# Side-chain swaps in a minibinder against an AMMECR1 domain-containing protein

The surface covered by this binder belongs to an AMMECR1 domain-containing protein from Desulfovibrionaceae. It combines nonpolar side chains and exposed strand backbone with charged residues on neighboring loops and helices.

Target sequence: MKSFRLALSTEEKRFLGQLVQWAIRRTLAGEPVADGDVPRPPDGTLHAPLGAFVTLHRDGALRGCIGSIVGHEPLYLNVCRMARAAAFEDPRFSPVGAEEVDALHVEISVMGPVTPCPDPAHVEVGRHGLLIRRGGRTGLLLPQVAVEQGWDALTFLEHTCRKAGLEGGCWRVAGTELYWFEALVFTPPR

Starting binder, 63 residues: MDFDLDELIDLLFDFREEMGDDDLVVYVDLPENEDGDNARYLVMVEYDPDTGEERAEIRRVRR

Predicted complex (target, then binder):
């Protein structure tokens, strides 16, 4: 039971927020943004291979949002890459201009690894998201859904089965795969 | 985790719904050969709230 736990300190959250701003401004300035150019955080969770979304708003409206769910690289590099993607590569929006950068509001979502859940009795509402797969059917619910709905862990599992188009109690049926993950969504502190 | 692209698209529709957006755009890096090169794909899933229709688009993106 001593597996990965997704948590970011205030300082780690601040670092990521500063990194988003850095990545956007450096790109606008035409300066290199190769992995070796990215400011390196202290050892810790920012080096873990985690998925991330960067969401940009301006004047209360979505301005860009790109993410990568599967983490193949250290989180801080992924956040840097997704910041540039959200600002300049989101096909729904024009590229961010230099004059609007100070008006951007940043939200960062971090996705922990998706791993087999060893015991459904250890599912924690408000901490875990759930993913169920059987026979090509999949269903996923984020951690906050159970909190928003007022569900206990058993109810959360049941609704995840339904999300996958499966019967109640599906995780107890042979062939059903139950996975869990953690997710954090935050506005970086100043 | 060894989800194929079709399974990933289904999961992206779940993510889209959870985030409360009509669409979601994601980068996916997949190996294309034994030389270690990855191809990057831009995957967009779109939901039409008026009809309930779901559409997915996949584009290869140059690195």
């Amino acid at each position: 039971m001593k597996s990965f736990r997704l948590a970011l300190s205030t300082e780690e959250k601040r670092f990521l927020g500063q990194l988003v701003q850095w990545a956007i401004r450096r790109t606008l300035a035409g300066e290199p943004v190769a992995d070796g150019d990215v400011p390196r955080p202290p050892d810790g969770t920012l080096h873990a291979p985690l998925g991330a979304f960067v969401t940009l708003h301006r004047d209360g409206a979505l301005r860009g949002c790109i993410g990568s769910i599967v983490g193949h690289e250290p989180l801080y590099l992924n956040v840097c890459r997704m910041a540039r993607a959200a600002a300049f590569e989101d096909p729904r929006f024009s590229p961010v201009g230099a004059e609007e950068v100070d008006a951007l509001h940043v939200e960062i979502s971090v996705m922990g690894p998706v791993t087999p859940c060893p015991d459904p009795a250890h599912v924690e509402v408000g901490r875990h998201g759930l993913l169920i797969r059987r026979g090509g059917r999949t269903g996923l619910l984020l951690p906050q859904v159970a909190v928003e709905q007022g569900w206990d862990a058993l109810t959360f599992l049941e609704h995840t089965c339904r999300k996958a188009g499966l019967e109640g109690g599906c995780w107890r049926v042979a062939g059903t795969e139950l996975y869990w993950f953690e997710a954090l969504v935050f506005t970086p502190p100043r | 985790m060894d989800f194929d692209l079709d399974e990933l698209i289904d999961l992206l529709f779940d993510f889209r719904e959870e985030m409360g957006d009509d669409d979601l755009v994601v980068y996916v890096d997949l190996p294309e050969n034994e030389d270690g090169d990855n191809a990057r794909y831009l995957v967009m899933v779109e939901y039409d709230p008026d009809t309930g229709e779901e559409r997915a688009e996949i584009r290869r993106v140059r690195r």

At the outset, the binder's helix lay across the target's Leu131, Leu140 and Leu142 and reached Lys163. Its first strand paired with the target's backbone at Gly67, and its second passed over the target's Pro91.

All structures and effects on binding described here came from computational prediction, and none was measured. Each variant was made from the best design so far, called the template, and compared with it.

## 1. F15Y+R40K+L42R

In the binder's helix, Phe15 rested against the target's Ile69, Met111, Leu140 and Leu142. On the second strand, Arg40 sat near the like-charged target Arg81, and Leu42 covered target Pro91.

The variant ranked far worse and was dropped. The prediction could not place it reliably, so its contacts were unknown. Putting a hydroxyl and a charge against nonpolar surfaces may have been costly, but no single swap could be blamed.

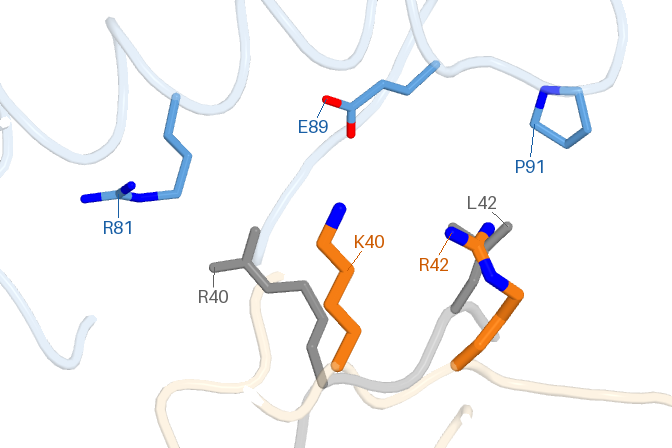
L42R and R40K are laid onto the template's pose near target Arg81, Glu89 and Pro91, with old side chains gray, new ones orange and target residues blue. These views use one predicted model apiece and draw its polar contacts as dashes; the text goes by what most predictions agree on, which may be fewer bonds.

## 2. E18D

Glu18, in the binder's helix, lay against the target's Leu141 and Leu142 and formed a salt bridge with Lys163.

The calculation strongly favored this swap, and the variant became the template. Asp18 kept those interactions, touched target Val145 and made a hydrogen bond to the backbone of Leu142. Aspartate is one methylene shorter than glutamate, which probably placed the carboxylate where it could serve both the backbone and the lysine.

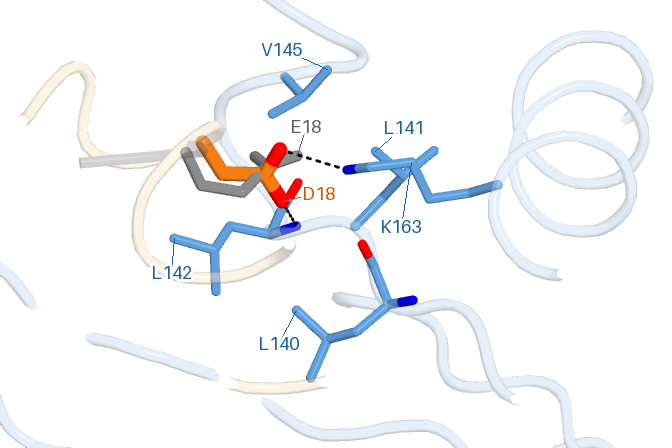
E18D is shown with target Leu140, Leu141, Leu142, Val145 and Lys163.

## 3. D10L+D18G+M19F

All three swaps fell in the binder's helix. Asp10 grazed the target's Thr138 and Met19 grazed Leu142, while Asp18 held the backbone of Leu142 and the charge of Lys163.

This variant came out behind in the prediction and was set aside. Phe19 settled against the target's Phe53 and Leu142, but Leu10 made only glancing contact, and Gly18 lost both the hydrogen bond and the salt bridge. Binder Glu7 and Leu11 also left target Thr138, and binder Val26 left target Ile69. Removing the carboxylate at 18 was a plausible cause, though it was not tested alone.

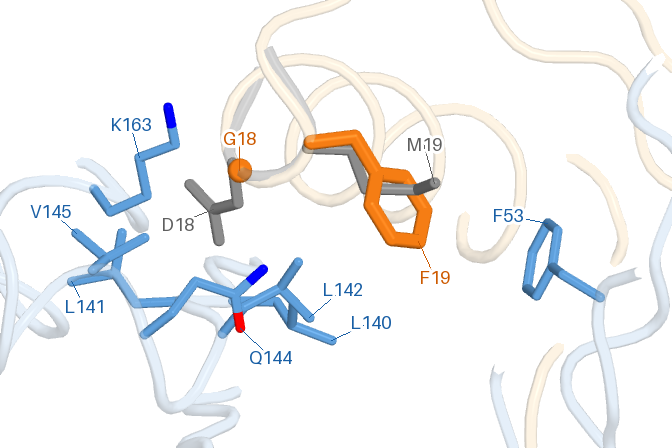
D18G and M19F are shown with target residues including Phe53, Leu142 and Lys163.

## 4. D14N

The binder's helical Asp14 lay against the target's Leu140 and Lys163, hydrogen-bonding to the backbone of the first and forming a salt bridge with the second.

The swap ranked worse, so Asp14 stayed. Asn14 preserved the hydrogen bond and touched target Gly139, but a neutral amide cannot form a salt bridge. That loss may explain the result on this template, where binder Val26 also slipped off target Ile69.

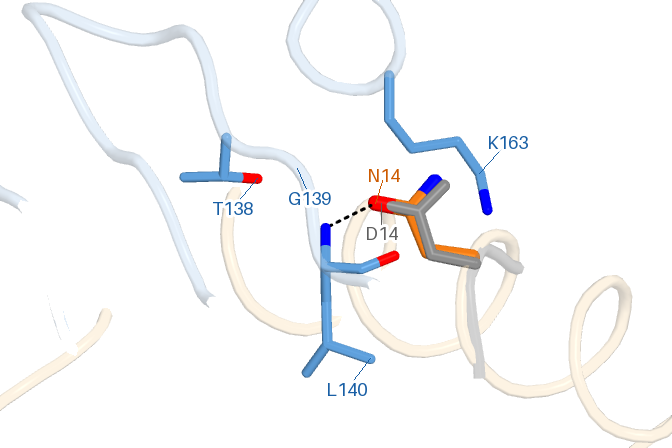
D14N is shown beside target Thr138, Gly139, Leu140 and Lys163.

## 5. M1D+D2G+L24F

In the binder's N-terminal loop, Met1 rested on the target's Val114 and Tyr179, and Asp2 made a backbone hydrogen bond to Arg133. Leu24, on the first strand, met target Phe53.

The combination was heavily disfavored by the calculation and was discarded. Asp1 found no lasting partner, Gly2 kept the backbone bond, and Phe24 touched the target's Phe53 and Cys65. Some contacts appeared elsewhere, but binder Asp23 lost its salt bridge with target Arg92, and binder Leu12 and Val26 left target Ile69 and Gly67, respectively. Either the lost nonpolar contact at the terminus or crowding by the new ring could have contributed.

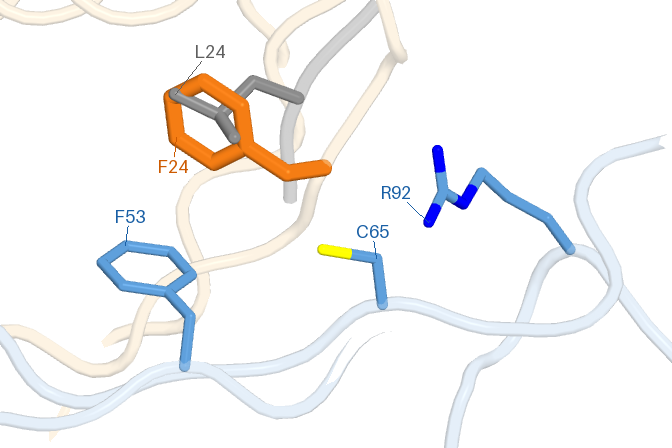
L24F is shown with target Phe53, Cys65 and Arg92.

## 6. M1L+F15V+Y27I

The binder's Met1 touched target Val114 and Tyr179, and its Phe15 now lay among target Phe53, Ile69, Met111 and Leu142. Tyr27, on the first strand, covered the target's Ile66, Met82 and Ala85, hydrogen-bonded to Glu89 and paired backbone to backbone with Gly67.

The variant came out ahead in the prediction and replaced the template. Leu1 kept the terminal contacts, and Val15 sat on the target's Leu140 and Leu142. Ile27 retained Ile66, Met82 and the strand pairing without the bond to Glu89, while binder Met44 reached target Arg92. Neither aromatic ring was therefore essential. Isoleucine's preference for strands may have helped, but the credit belonged to the three swaps together.

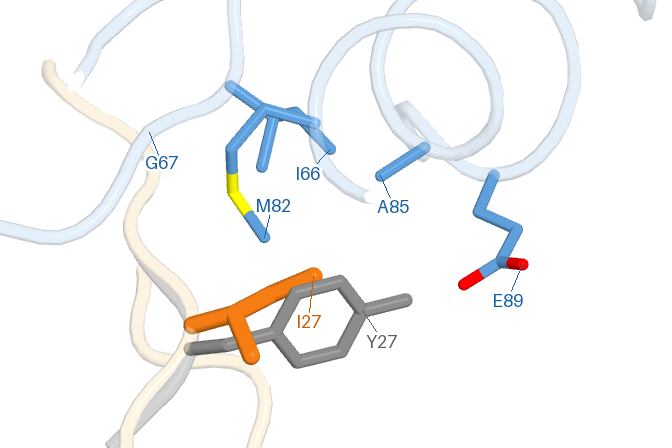
Y27I is shown with target Ile66, Gly67, Met82, Ala85 and Glu89.

## 7. D18L+I27E+D29N

Binder Asp18 engaged the target's Leu142 backbone and Lys163. On the binder's first strand, Ile27 lay against target Ile66 and Met82 while pairing with Gly67, and Asp29 only brushed target His72.

Ranking far worse, this variant left the template unchanged. No trustworthy placement emerged from which to read contacts. Leucine cannot make the polar bonds of aspartate, and glutamate brings charge to a nonpolar patch, so the helix and strand may both have been compromised.

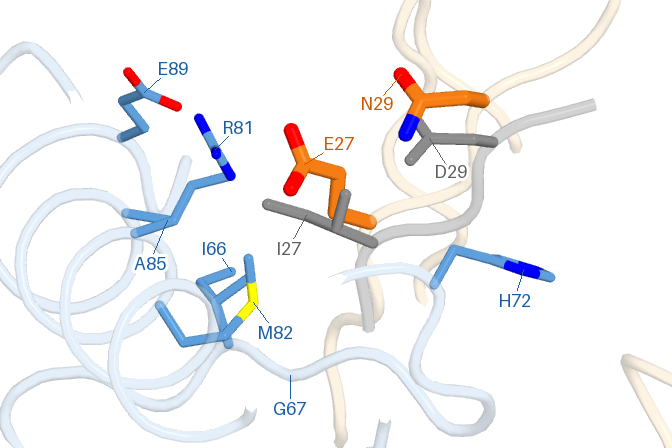
I27E and D29N are shown with target residues including Ile66, Gly67, His72 and Met82.

## 8. D10N

Asp10, in the binder's helix, made only slight contact with the target's Thr138.

The variant ranked about level with the template and was not kept. Asn10 hydrogen-bonded to Thr138, including its backbone, and binder Glu7 came to rest on that threonine too. Such bonds may simply replace bonds to water, leaving little net gain.

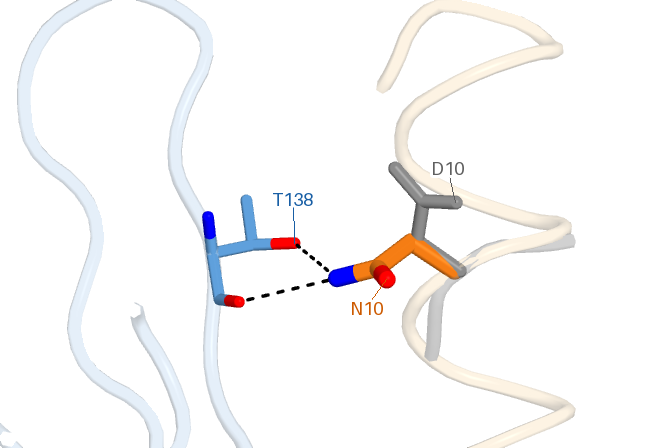
D10N is shown next to target Thr138.

## 9. D37E

Asp37 sat in a binder loop with no persistent target contact.

The calculation was essentially indifferent, and Asp37 remained. Glu37 found no partner either, as might be expected when the same charge is retained away from the interface.

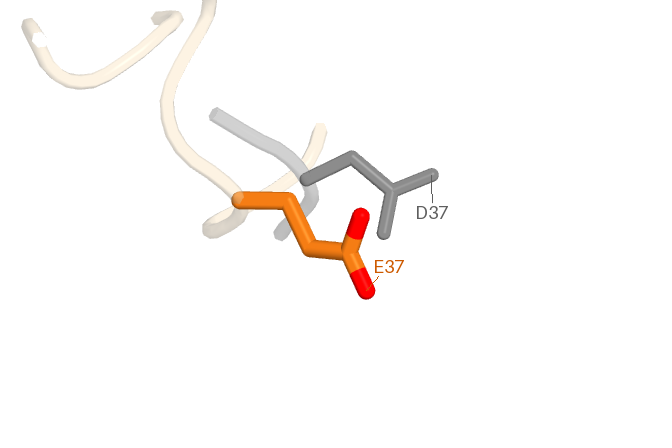
D37E is shown with no target residue close enough to be drawn.

## 10. L12A+D23S+L42M

Leu12, in the binder's helix, touched target Ile69. Asp23, on the first strand, formed a salt bridge with target Arg92, and Leu42, on the second, covered target Pro91.

These swaps were favored by the calculation, and all three were carried forward. Ala12 hardly reached Ile69, but binder Val15 now did. Ser23 hydrogen-bonded to Arg92, Met42 spanned the target's Glu89 and Pro91, and binder Val25 also met Pro91. A closer fit around this target loop may have helped, although no swap was isolated.

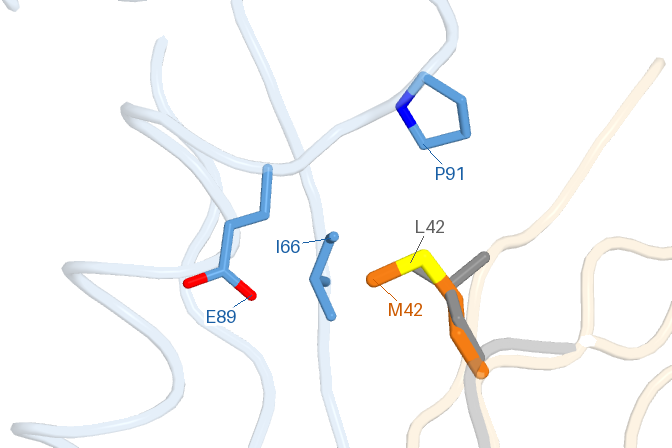
L42M is shown with target Ile66, Glu89 and Pro91.

## 11. D2N+D10N+D14N

Binder Asp2 bonded through its backbone to target Arg133, and Asp10 skimmed target Thr138. Asp14 lay against the target's Leu140 and Lys163 and bonded to the Leu140 backbone, but in this template it had no salt bridge.

The variant came out roughly even in the prediction and was not adopted. Asn2 and Asn14 reproduced the old contacts, and Asn10 again hydrogen-bonded to Thr138. Apparently these three charges were dispensable here.

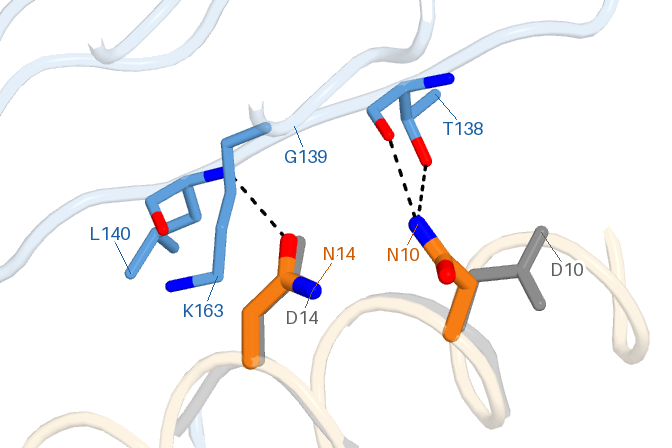
D14N and D10N are shown with target Thr138, Gly139, Leu140 and Lys163.

## 12. D2N+F3L+D10N

Phe3, in the binder's N-terminal loop, rested on the target's Val70 and Leu131. Binder Asp2 held target Arg133 through its backbone, and Asp10 lightly touched target Thr138.

The ranking hardly moved, so the template stood. Leu3 lay against Arg133 instead of the nonpolar pair, Asn2 kept its backbone bond, and Asn10 bonded to Thr138. The terminal loop seemed to tolerate more than one arrangement.

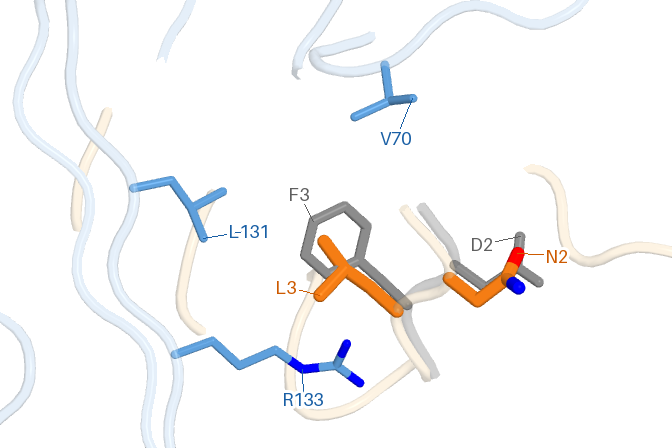
F3L and D2N are shown with target Val70, Leu131 and Arg133.

## 13. D14N

This swap was repeated alone on the current template, where binder Asp14 bonded to the target's Leu140 backbone and touched Lys163.

It was neither favored nor disfavored by the calculation, and Asp14 was retained. Asn14 made the same contacts, while binder Leu11 replaced Glu7 against target Thr138. The contrast with variant 4 suggested that the charge mattered only when it formed a salt bridge. A swap's effect can depend on its template.

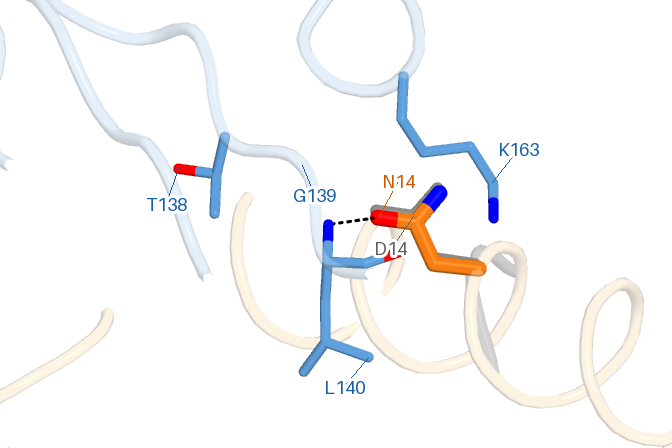
D14N is shown near target Thr138, Gly139, Leu140 and Lys163.

## 14. F3L+D10N+D14N

Binder Phe3 covered target Val70 and Leu131, Asp10 just reached target Thr138, and Asp14 met target Leu140 and Lys163.

The prediction gave a near tie, and the swaps were not kept. Leu3 shifted to target Arg133, Asn10 bonded to Thr138, and Asn14 preserved the bond to the Leu140 backbone. Swaps tolerated in other combinations were thus tolerated together.

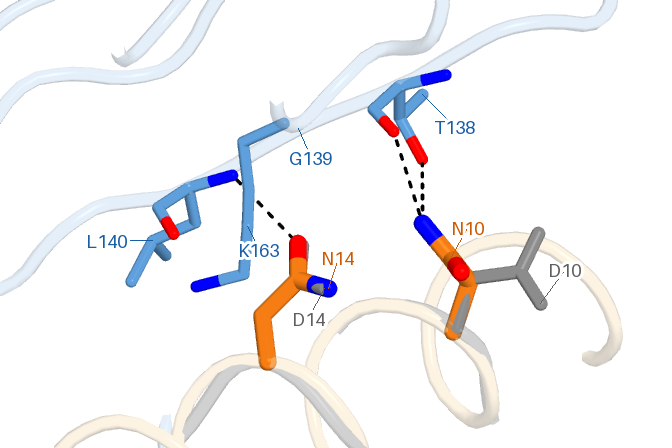
D14N and D10N are shown beside target Thr138, Gly139, Leu140 and Lys163.

## 15. L24K

Leu24, on the binder's first strand, lay against the ring of the target's Phe53.

This variant came out far behind in the prediction and was rejected. Lys24 left Phe53 and only grazed target Arg92. Binder Val15 took up contact with Phe53, and binder Arg63 came near the like-charged target Arg81. Trading a nonpolar contact for a positive charge beside an arginine probably disturbed the fit.

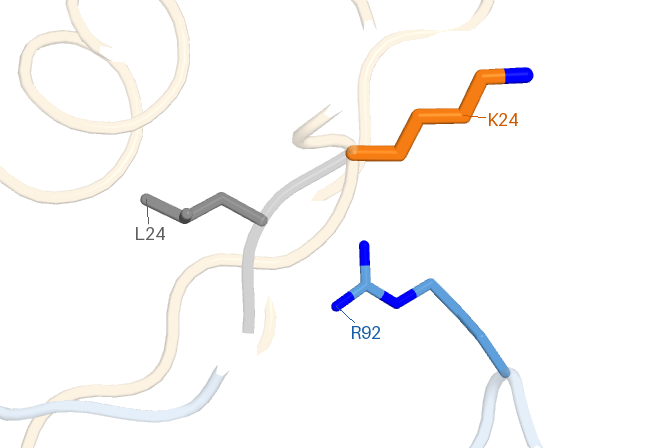
L24K is shown near target Arg92, with the template binder laid onto the new pose.

## What the target wants from a binder

The best design was variant 10, carrying M1L+L12A+F15V+E18D+D23S+Y27I+L42M. It ranked far better than the start, and its interface was predicted with confidence.

Final binder: LDFDLDELIDLAFDVREDMGDDSLVVIVDLPENEDGDNARYMVMVEYDPDTGEERAEIRRVRR

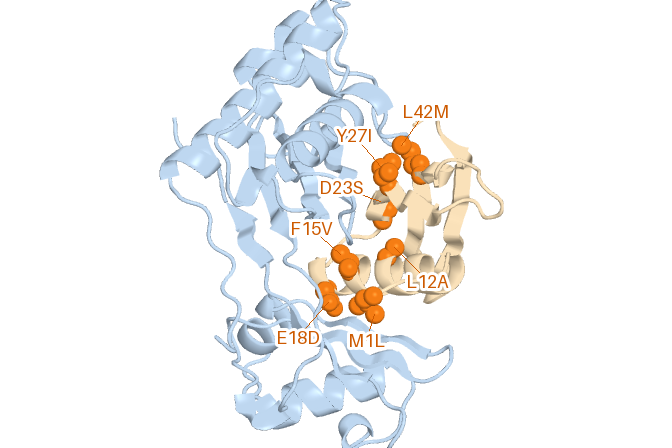
The final complex is shown with the target pale blue, the binder pale orange and the side chains that differ from the start as orange spheres.

The predictions most clearly favored aspartate at binder position 18, bridging the target's Leu142 backbone and Lys163. Position 14 accepted aspartate or asparagine against the Leu140 backbone, with aspartate preferred where it formed a salt bridge. Binder Glu7 and Glu17, never varied, paired with target Arg133 and Lys163.

Elsewhere, the favored designs relied largely on nonpolar side chains. Binder Leu1 covered target Val114 and Tyr179, and binder Leu11 and Val15 shared target Leu140. On the first strand, Leu24 met target Phe53, and Ile27 lay on target Ile66 and Met82 while pairing with Gly67. Binder Val25, Met42 and Met44 gathered around target Pro91, with Ser23 bonding to target Arg92. Conservative swaps at binder positions 2, 3, 10 and 37 made little difference.

The predictions argued against lysine at binder position 24. More tentatively, because these swaps came in groups, they disfavored removing the carboxylate at 18, placing tyrosine at 15 or phenylalanine at 24, and putting charges at the nonpolar contacts made by positions 1, 27 and 42.